Mutating a minibinder against an NADPH-dependent reductive aminase-like protein

The target is an NADPH-dependent reductive aminase-like C-terminal domain-containing protein from Actinomycetes.

Target sequence: MYEQYLPVLGLLGGKGGLIAPDAGIPTLYGMAVHGTMWGTLNGFLHAAALLSDEGIEVKKFLDQAGPSVSALLGIFPMIADEVDRGEHATPFGALQHHRPSVEDLVRESKARGINDEFPNYTLGLVDQALRDGHAQDSYSRLVEHFRKP

Starting binder sequence: SERAAQLVRQLEDAVERGAPTSEVRSIARQIRDSLRDMKDAGGNGEPAVSFRAAVPLHVDDLLSRHAYRRSQ

Backbone model:
């Protein structure tokens, strides 16, 4: 995989770079892991702001919600398969059914004076997919937004 | 899993209609029972595991939205 680029990299500085040592782990994998981490943390911190505004201790919320948050990883294999196959049909939870809850999150943020950039971005992605005729598709359809902005 | 998916679609429709809380709770209870039956039947392939993870999160969202909008 990565090795298929070695002939070009060799021209630039020997065995995969100037004085840079051989990369043991593909840089793109690390970027994908950390990008996923930052997106997840941003969503959690927006939720934390809402909870704090209500006087709810975030750690107490996490004590109750931790299992549900952890369960989110269980969805990723299904999403990954849909992305890899390019097939976004779903038996339930189509994008149209997510939109109202995202819209409510925006409304609640505004009503409290909490920064709503995160939920508004999410709503914008969903709305674009709906305008493109994908209302009945899985959330995995949104990968196409990132592939072809 | 077809039964569970059908029940989730029923819940989607009920929440969209603003159905009474008793109807929404009844459907949610049937979904929970269906998931329990699937687990007892021993499905442990990746699609079955992903399905059993996705359904509760989506149902929780639907129920929370129903409660939120009725309080408005």
């Amino acid at each position: 995989m990565y090795e298929q680029y070695l002939p070009v990299l060799g021209l630039l500085g020997g065995k995969g770079g100037l004085i840079a040592p051989d990369a043991g782990i593909p840089t793109l994998y690390g970027m994908a892991v950390h990008g996923t981490m930052w997106g997840t943390l941003n969503g959690f911190l927006h939720a934390a702001a809402l909870l704090s505004d209500e006087g709810i201790e975030v750690k107490k919320f996490l004590d109750q919600a931790g299992p549900s948050v952890s369960a989110l990883l269980g969805i990723f294999p299904m999403i990954a398969d849909e992305v890899d196959r390019g097939e976004h049909a779903t038996p339930f939870g189509a994008l149209q059914h997510h939109r109202p809850s995202v819209e409510d999150l925006v409304r609640e943020s505004k009503a409290r004076g909490i920064n709503d950039e995160f939920p508004n971005y999410t709503l914008g992605l969903v709305d674009q997919a709906l305008r493109d005729g994908h209302a009945q598709d899985s959330y995995s359809r949104l990968v196409e937004h990132f592939r072809k902005p | 899993s077809e039964r569970a998916a059908q029940l989730v679609r029923q819940l989607e429709d009920a929440v969209e209609r603003g159905a009474p809380t008793s109807e929404v709770r009844s459907i949610a209870r049937q979904i929970r029972d269906s998931l329990r039956d699937m687990k007892d039947a021993g499905g442990n392939g990746e699609p079955a595991v992903s399905f059993r993870a996705a359904v509760p999160l989506h149902v929780d969202d639907l129920l929370s939205r129903h409660a939120y909008r009725r309080s408005q």

All structures and binding effects described here are computed predictions, not laboratory measurements.

Design 1. Two binder positions change: glutamate 16 to leucine and tyrosine 68 to phenylalanine. Glu16, in helix 1, grazes target His97, while Tyr68, in helix 3, rests against target Asp104 and Glu108 and hydrogen-bonds to the latter. The design is predicted to bind more weakly than the starting binder, which remains the current lead. Leu16 makes no lasting contact, Phe68 only brushes the two acids, and binder Arg69 loses its salt bridge to target Glu103. Losing the tyrosine hydroxyl may matter, but either mutation could be responsible.

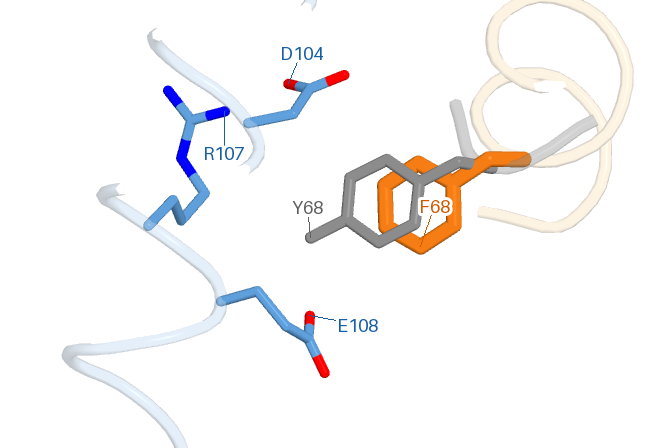
Tyrosine 68 to phenylalanine near target Asp104, Arg107 and Glu108, with the old side chain in gray, the new one in orange and target residues in blue. The close-ups each come from a single predicted structure, whose polar contacts are dashed; a bond that most other predictions lack is treated as absent in the text.

Design 2. The mutation is aspartate 61 to glutamate, in binder helix 3, where the aspartate hydrogen-bonds to target Ser101. This design outperforms the starting binder in silico and becomes the current lead. Glu61 hydrogen-bonds to both Ser101 and His98 of the target and lies against them. The extra methylene probably lets the same charged group reach the histidine.

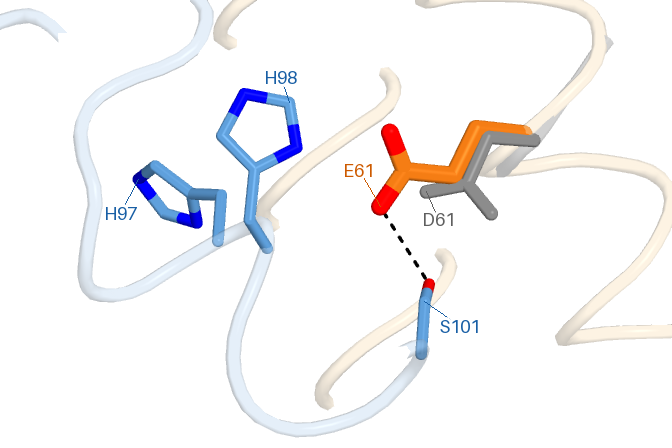
Aspartate 61 to glutamate, with target His97, His98 and Ser101.

Design 3. Binder helix 3 takes proline 56 to alanine, at a position with no persistent target contact. Predicted binding is tighter, and the mutation joins Glu61 in the current lead. Ala56 also stays clear of the target, but its neighbors shift: binder Ser50 gains a hydrogen bond to the backbone of target Met78, and binder Ala54 moves from target Ile75 to Met78. Proline lacks the amide hydrogen used in helical hydrogen bonding, so alanine may give a more regular helix that sits better on the target.

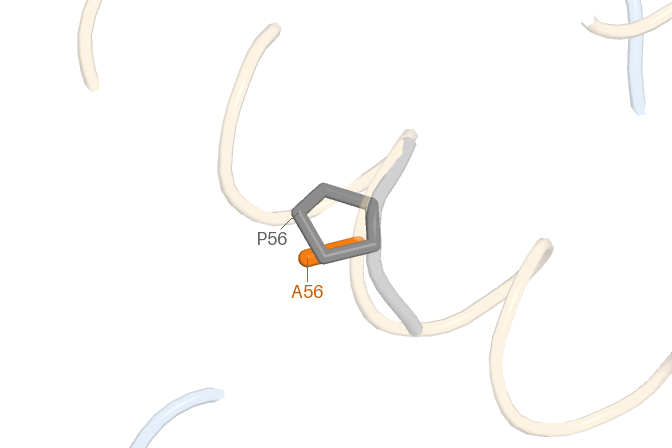
Proline 56 to alanine, with no target residue near enough to draw.

Design 4. Next is aspartate 60 to asparagine, another helix 3 position without a regular partner on the target. The design performs about the same in silico, so the current lead keeps Asp60. Asn60 just grazes target Ser68, which suggests that the position is too peripheral for its charge to matter much.

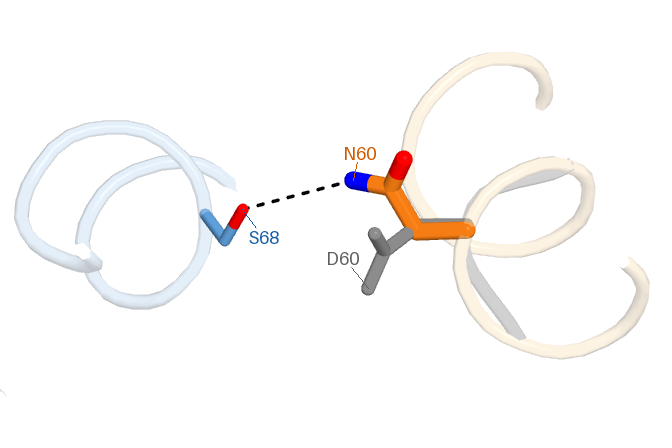
Aspartate 60 to asparagine, with target Ser68.

Design 5. Alanine 54 to phenylalanine is paired with arginine 65 to glutamate, both in binder helix 3. Ala54 touches target Met78. Arg65 lies against target Pro100 and Ser101 and hydrogen-bonds to Ser101 and the His97 backbone. The design is predicted to bind far more weakly than the current lead and is dropped. Phe54 spreads across target Ile75, Met78, Phe92 and Gly93, while binder His58 loses Phe92. Glu65 keeps only the Pro100 contact. Crowding by the ring and loss of the arginine's hydrogen bonds are both plausible causes, and this pair cannot separate them.

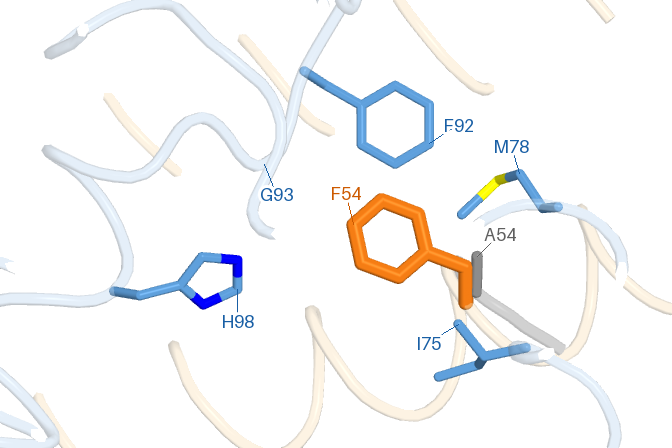
Alanine 54 to phenylalanine, with target Ile75, Met78, Phe92, Gly93 and His98.

Design 6. This design combines arginine 9 to alanine with alanine 53 to glycine. Binder Arg9, in helix 1, hydrogen-bonds to the backbone of target Pro91, and Ala53, in helix 3, sits against target Gly74. It underperforms the current lead in silico, and neither mutation is kept. Both shortened residues lose touch with the target, and binder Ser50 loses its bond to the Met78 backbone, although Ala54 regains target Ile75. Either lost contact could contribute, as could glycine's tendency to loosen a helix.

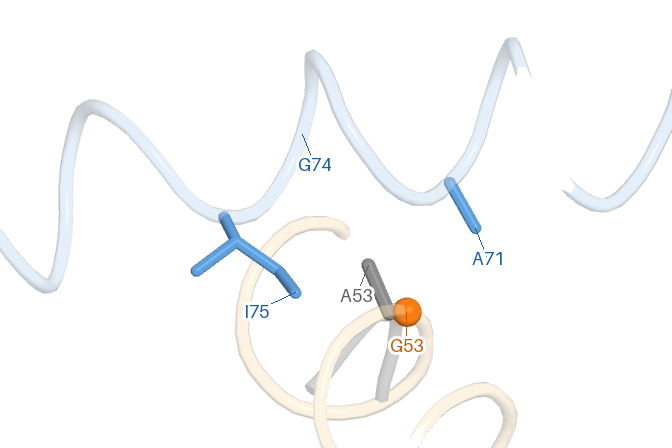
Alanine 53 to glycine, with target Ala71, Gly74 and Ile75.

Design 7. The mutation is histidine 58 to tyrosine in binder helix 3, where the histidine lies against Phe92 and Gly93 in a target loop. Predicted binding is essentially unchanged, and His58 stays. Tyr58 keeps those contacts and adds target His98, but binder Glu12 loses its hydrogen bond to target His97. The gain and the loss may cancel.

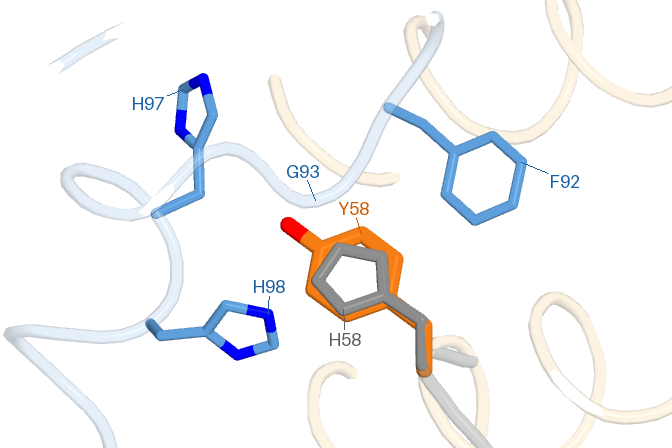
Histidine 58 to tyrosine, with target Phe92, Gly93, His97 and His98.

Design 8. Binder helix 3 now takes valine 55 to isoleucine, at a position touching target Phe92. The design roughly matches the current lead in silico and is not adopted. Ile55 meets the same ring and finds no new partner, so the added carbon appears to offer little.

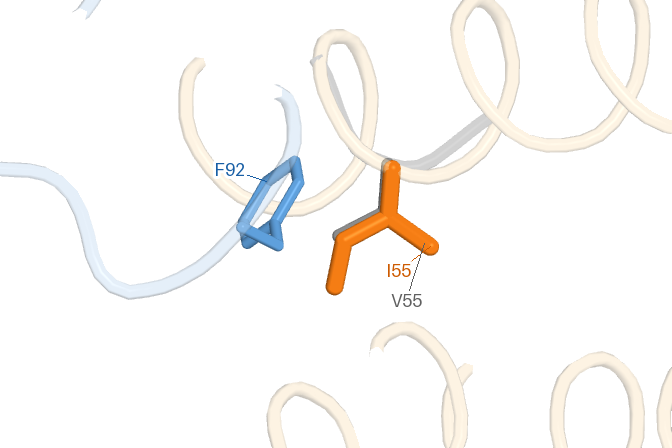
Valine 55 to isoleucine, with target Phe92.

Design 9. The mutations are lysine 39 to glutamate and valine 55 to alanine. Binder Lys39, in helix 2, has no sustained target contact, while Val55 touches target Phe92. The design is predicted to bind more tightly, and both mutations enter the current lead. Glu39 stays off the target, and Ala55 still reaches Phe92. Binder Ala54 regains target Ile75, while Ser50 loses its bond to the Met78 backbone. Alanine may suit the helix better than branched valine, or the charge reversal may help indirectly, but neither mutation is tested alone.

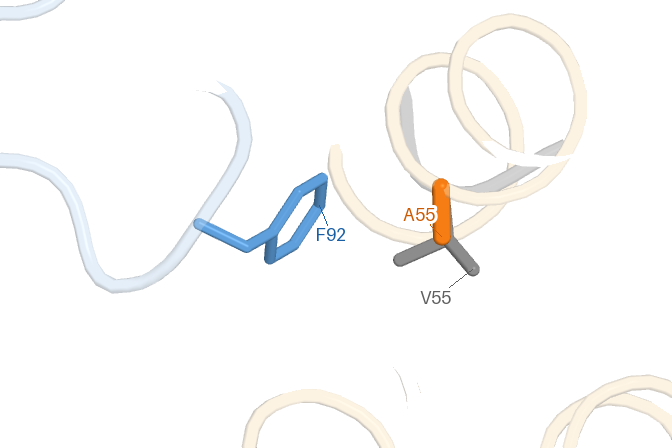
Valine 55 to alanine, with target Phe92.

Design 10. In binder helix 1, the mutation is glutamate 12 to glutamine. Glu12 hydrogen-bonds to the backbone of target Gly93 and to His97, against which it also rests. In silico, the design underperforms the current lead, which keeps Glu12. Gln12 makes the same contacts, so they do not explain the result. A charged carboxylate may simply be a better hydrogen-bond acceptor here than a neutral amide.

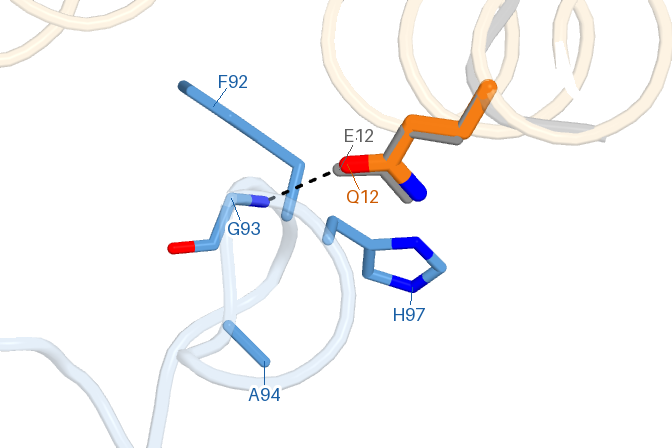
Glutamate 12 to glutamine, with target Phe92, Gly93, Ala94 and His97.

Design 11. Arginine 65 to phenylalanine replaces the binder side chain that lies along target Pro100 and Ser101 and hydrogen-bonds to Ser101 and the His97 backbone. Predicted binding is much weaker, so Arg65 stays. Phe65 touches target Pro100 and Asp104 but forms no hydrogen bonds, and binder Arg69 loses its bond to the Pro100 backbone. Nonpolar bulk seems a poor substitute for arginine's hydrogen-bond donors.

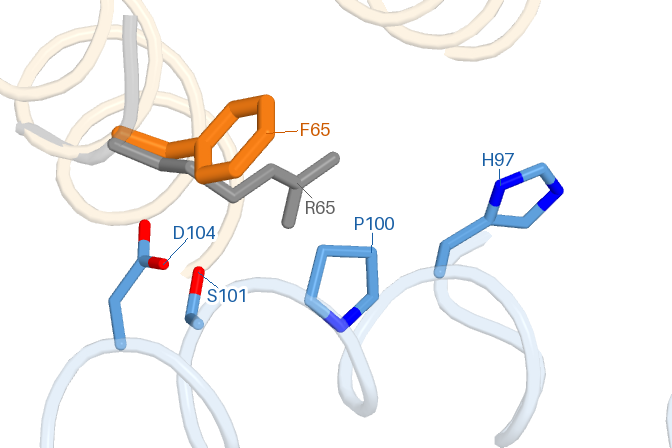
Arginine 65 to phenylalanine, with target His97, Pro100, Ser101 and Asp104.

Design 12. The mutation is arginine 65 to aspartate, again replacing the binder residue that contacts target His97, Pro100 and Ser101. This design underperforms the current lead by a wide margin in silico and is set aside. Asp65 retains only Pro100 and puts a negative charge near target Asp104. Repulsion may add to the penalty, but glutamate, phenylalanine and aspartate all lose the arginine's hydrogen bonds, making that the likelier shared cause.

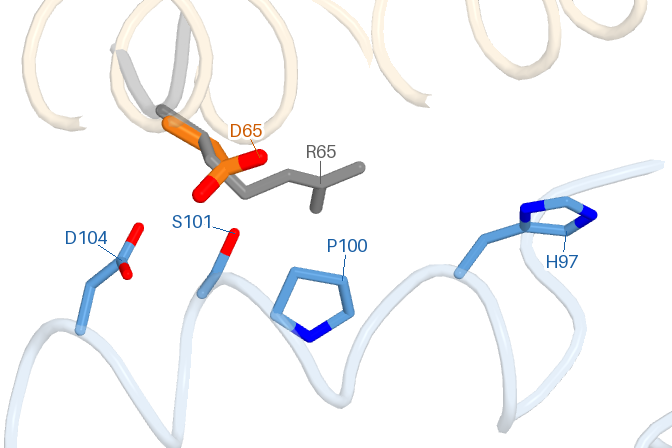
Arginine 65 to aspartate, with target His97, Pro100, Ser101 and Asp104.

Design 13. Arginine 9 to leucine comes with glutamate 61 to leucine. Binder Arg9 hydrogen-bonds to the backbone of target Pro91, and Glu61 to target His98 and Ser101. The design is predicted to bind more weakly, leaving the current lead in place. Leu9 rests on target Phe92 and Leu61 on Ser101, but neither side chain can hydrogen-bond. The nonpolar contacts apparently do not repay that loss, though each mutation's share is unknown.

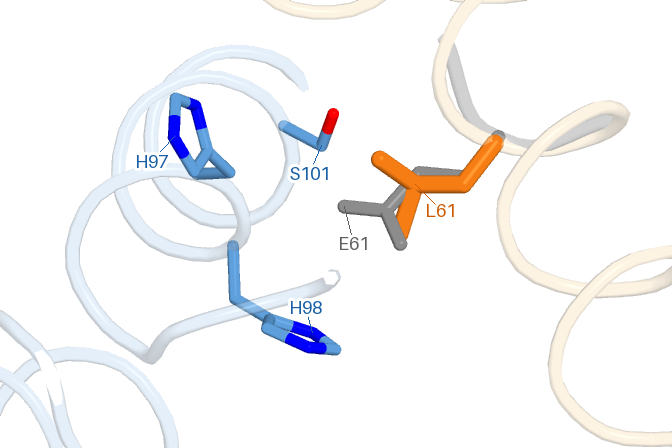
Glutamate 61 to leucine, with target His97, His98 and Ser101.

Design 14. Near the end of binder helix 3, the mutation is tyrosine 68 to tryptophan. Tyr68 touches target Asp104 and Glu108 and hydrogen-bonds to Glu108. The design underperforms in silico, and the current lead keeps tyrosine. Trp68 still touches Glu108 but loses the hydrogen bond and the Asp104 contact. Together with the phenylalanine in design 1, this suggests that the site favors a well-placed hydroxyl over an aromatic ring alone.

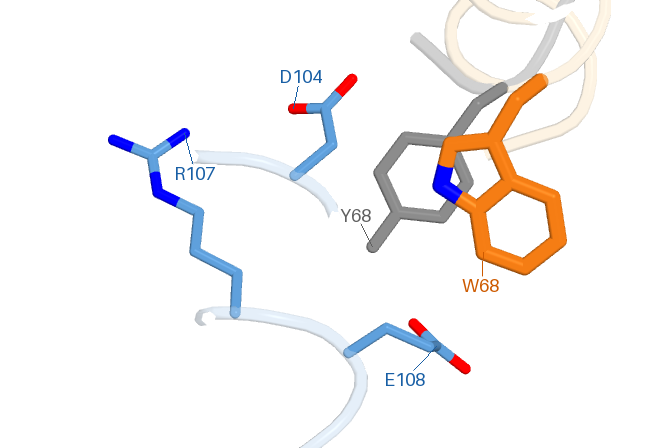
Tyrosine 68 to tryptophan, with target Asp104, Arg107 and Glu108.

Design 15. The adjacent binder position takes arginine 69 to asparagine. Arg69 forms salt bridges with target Glu103 and Asp104 and hydrogen-bonds to the Pro100 backbone. The design is predicted to bind far more weakly than the current lead and is not kept. Asn69 only skims Asp104, and binder Arg65 loses its bond to target Ser101. A short, neutral side chain probably lacks both the reach and the charge for this acidic patch.

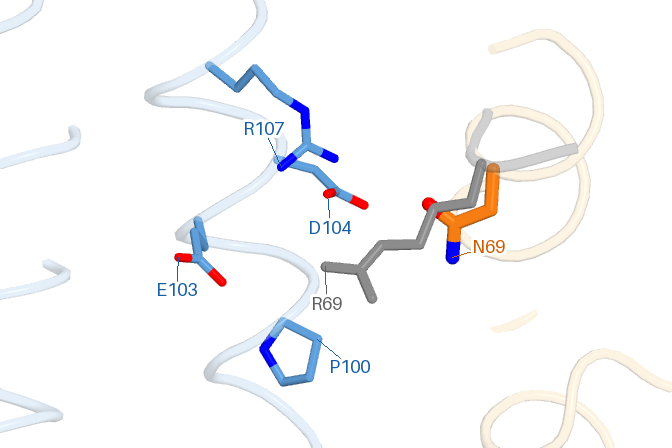
Arginine 69 to asparagine, with target Pro100, Glu103, Asp104 and Arg107.

Design 16. The mutation is leucine 57 to phenylalanine, where binder helix 3 meets target Ala71, Leu72 and Ile75. Performance in silico is about level with the current lead, which retains Leu57. Phe57 keeps Ala71 and Ile75 and trades Leu72 for Ser68, while binder Ser50 gains hydrogen bonds to the backbones of target Ile75 and Met78. This largely nonpolar patch seems to accept either hydrophobic side chain.

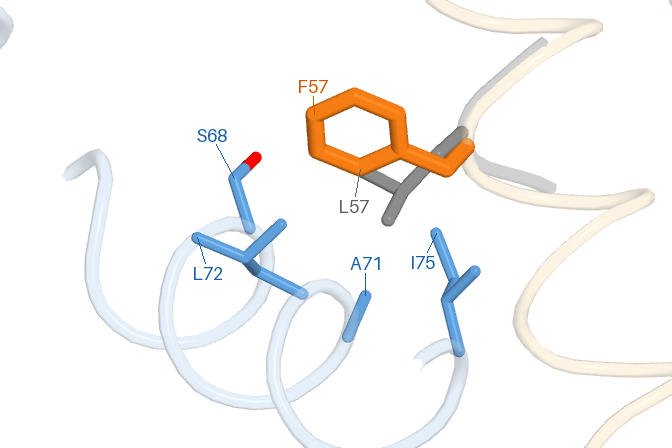
Leucine 57 to phenylalanine, with target Ser68, Ala71, Leu72 and Ile75.

Design 17. Glutamate 61 to aspartate restores the starting residue where the binder touches and hydrogen-bonds to target His98 and Ser101. Predicted binding is weaker, so Glu61 stays. Asp61 keeps only the bond to Ser101. This mirrors design 2 and supports the inference that the longer side chain helps by reaching His98.

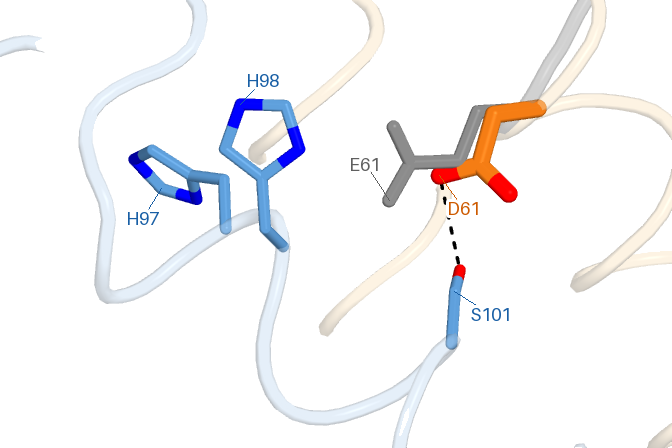
Glutamate 61 to aspartate, with target His97, His98 and Ser101.

The best binder overall is design 9, which is predicted to bind far more tightly than the start. It carries lysine 39 to glutamate, valine 55 to alanine, proline 56 to alanine and aspartate 61 to glutamate.

Final binder sequence: SERAAQLVRQLEDAVERGAPTSEVRSIARQIRDSLRDMEDAGGNGEPAVSFRAAAALHVDELLSRHAYRRSQ

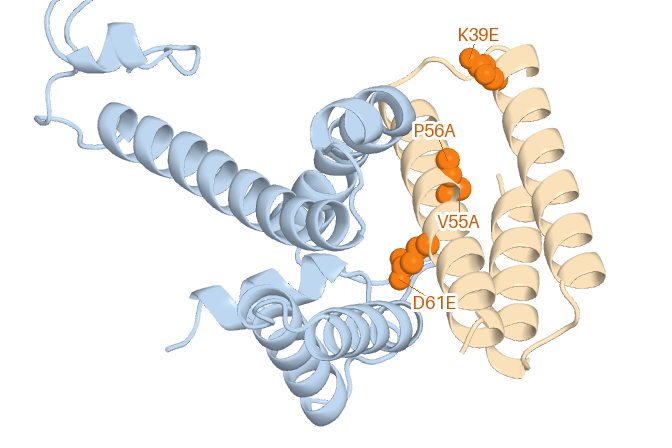
The final complex, with the target in pale blue, the binder in pale orange and the side chains that differ from the start as orange spheres.

The predictions favor a binder whose helix 3 runs from a nonpolar patch on the target to a polar, acidic one. At the polar end, they most strongly favor binder Arg65, for hydrogen bonds to target His97 and Ser101, and Arg69, for salt bridges to Glu103 and Asp104. They also favor Glu61, long enough to reach target His98, and Tyr68, with its hydroxyl on Glu108.

At the nonpolar end, alanines at binder positions 53 to 55 meet target Gly74, Ile75, Met78 and Phe92, while position 57 accepts leucine or phenylalanine. Helix 1 holds the target's loop and nearby His97, favoring a carboxylate at position 12 and, less certainly, arginine at 9. Added bulk at 55, 57 or 58 brings no predicted gain. The changes to avoid are proline at 56, acidic or nonpolar residues at 65, a short neutral residue at 69, and substitutions that give up the hydrogen bonds at 61 and 68.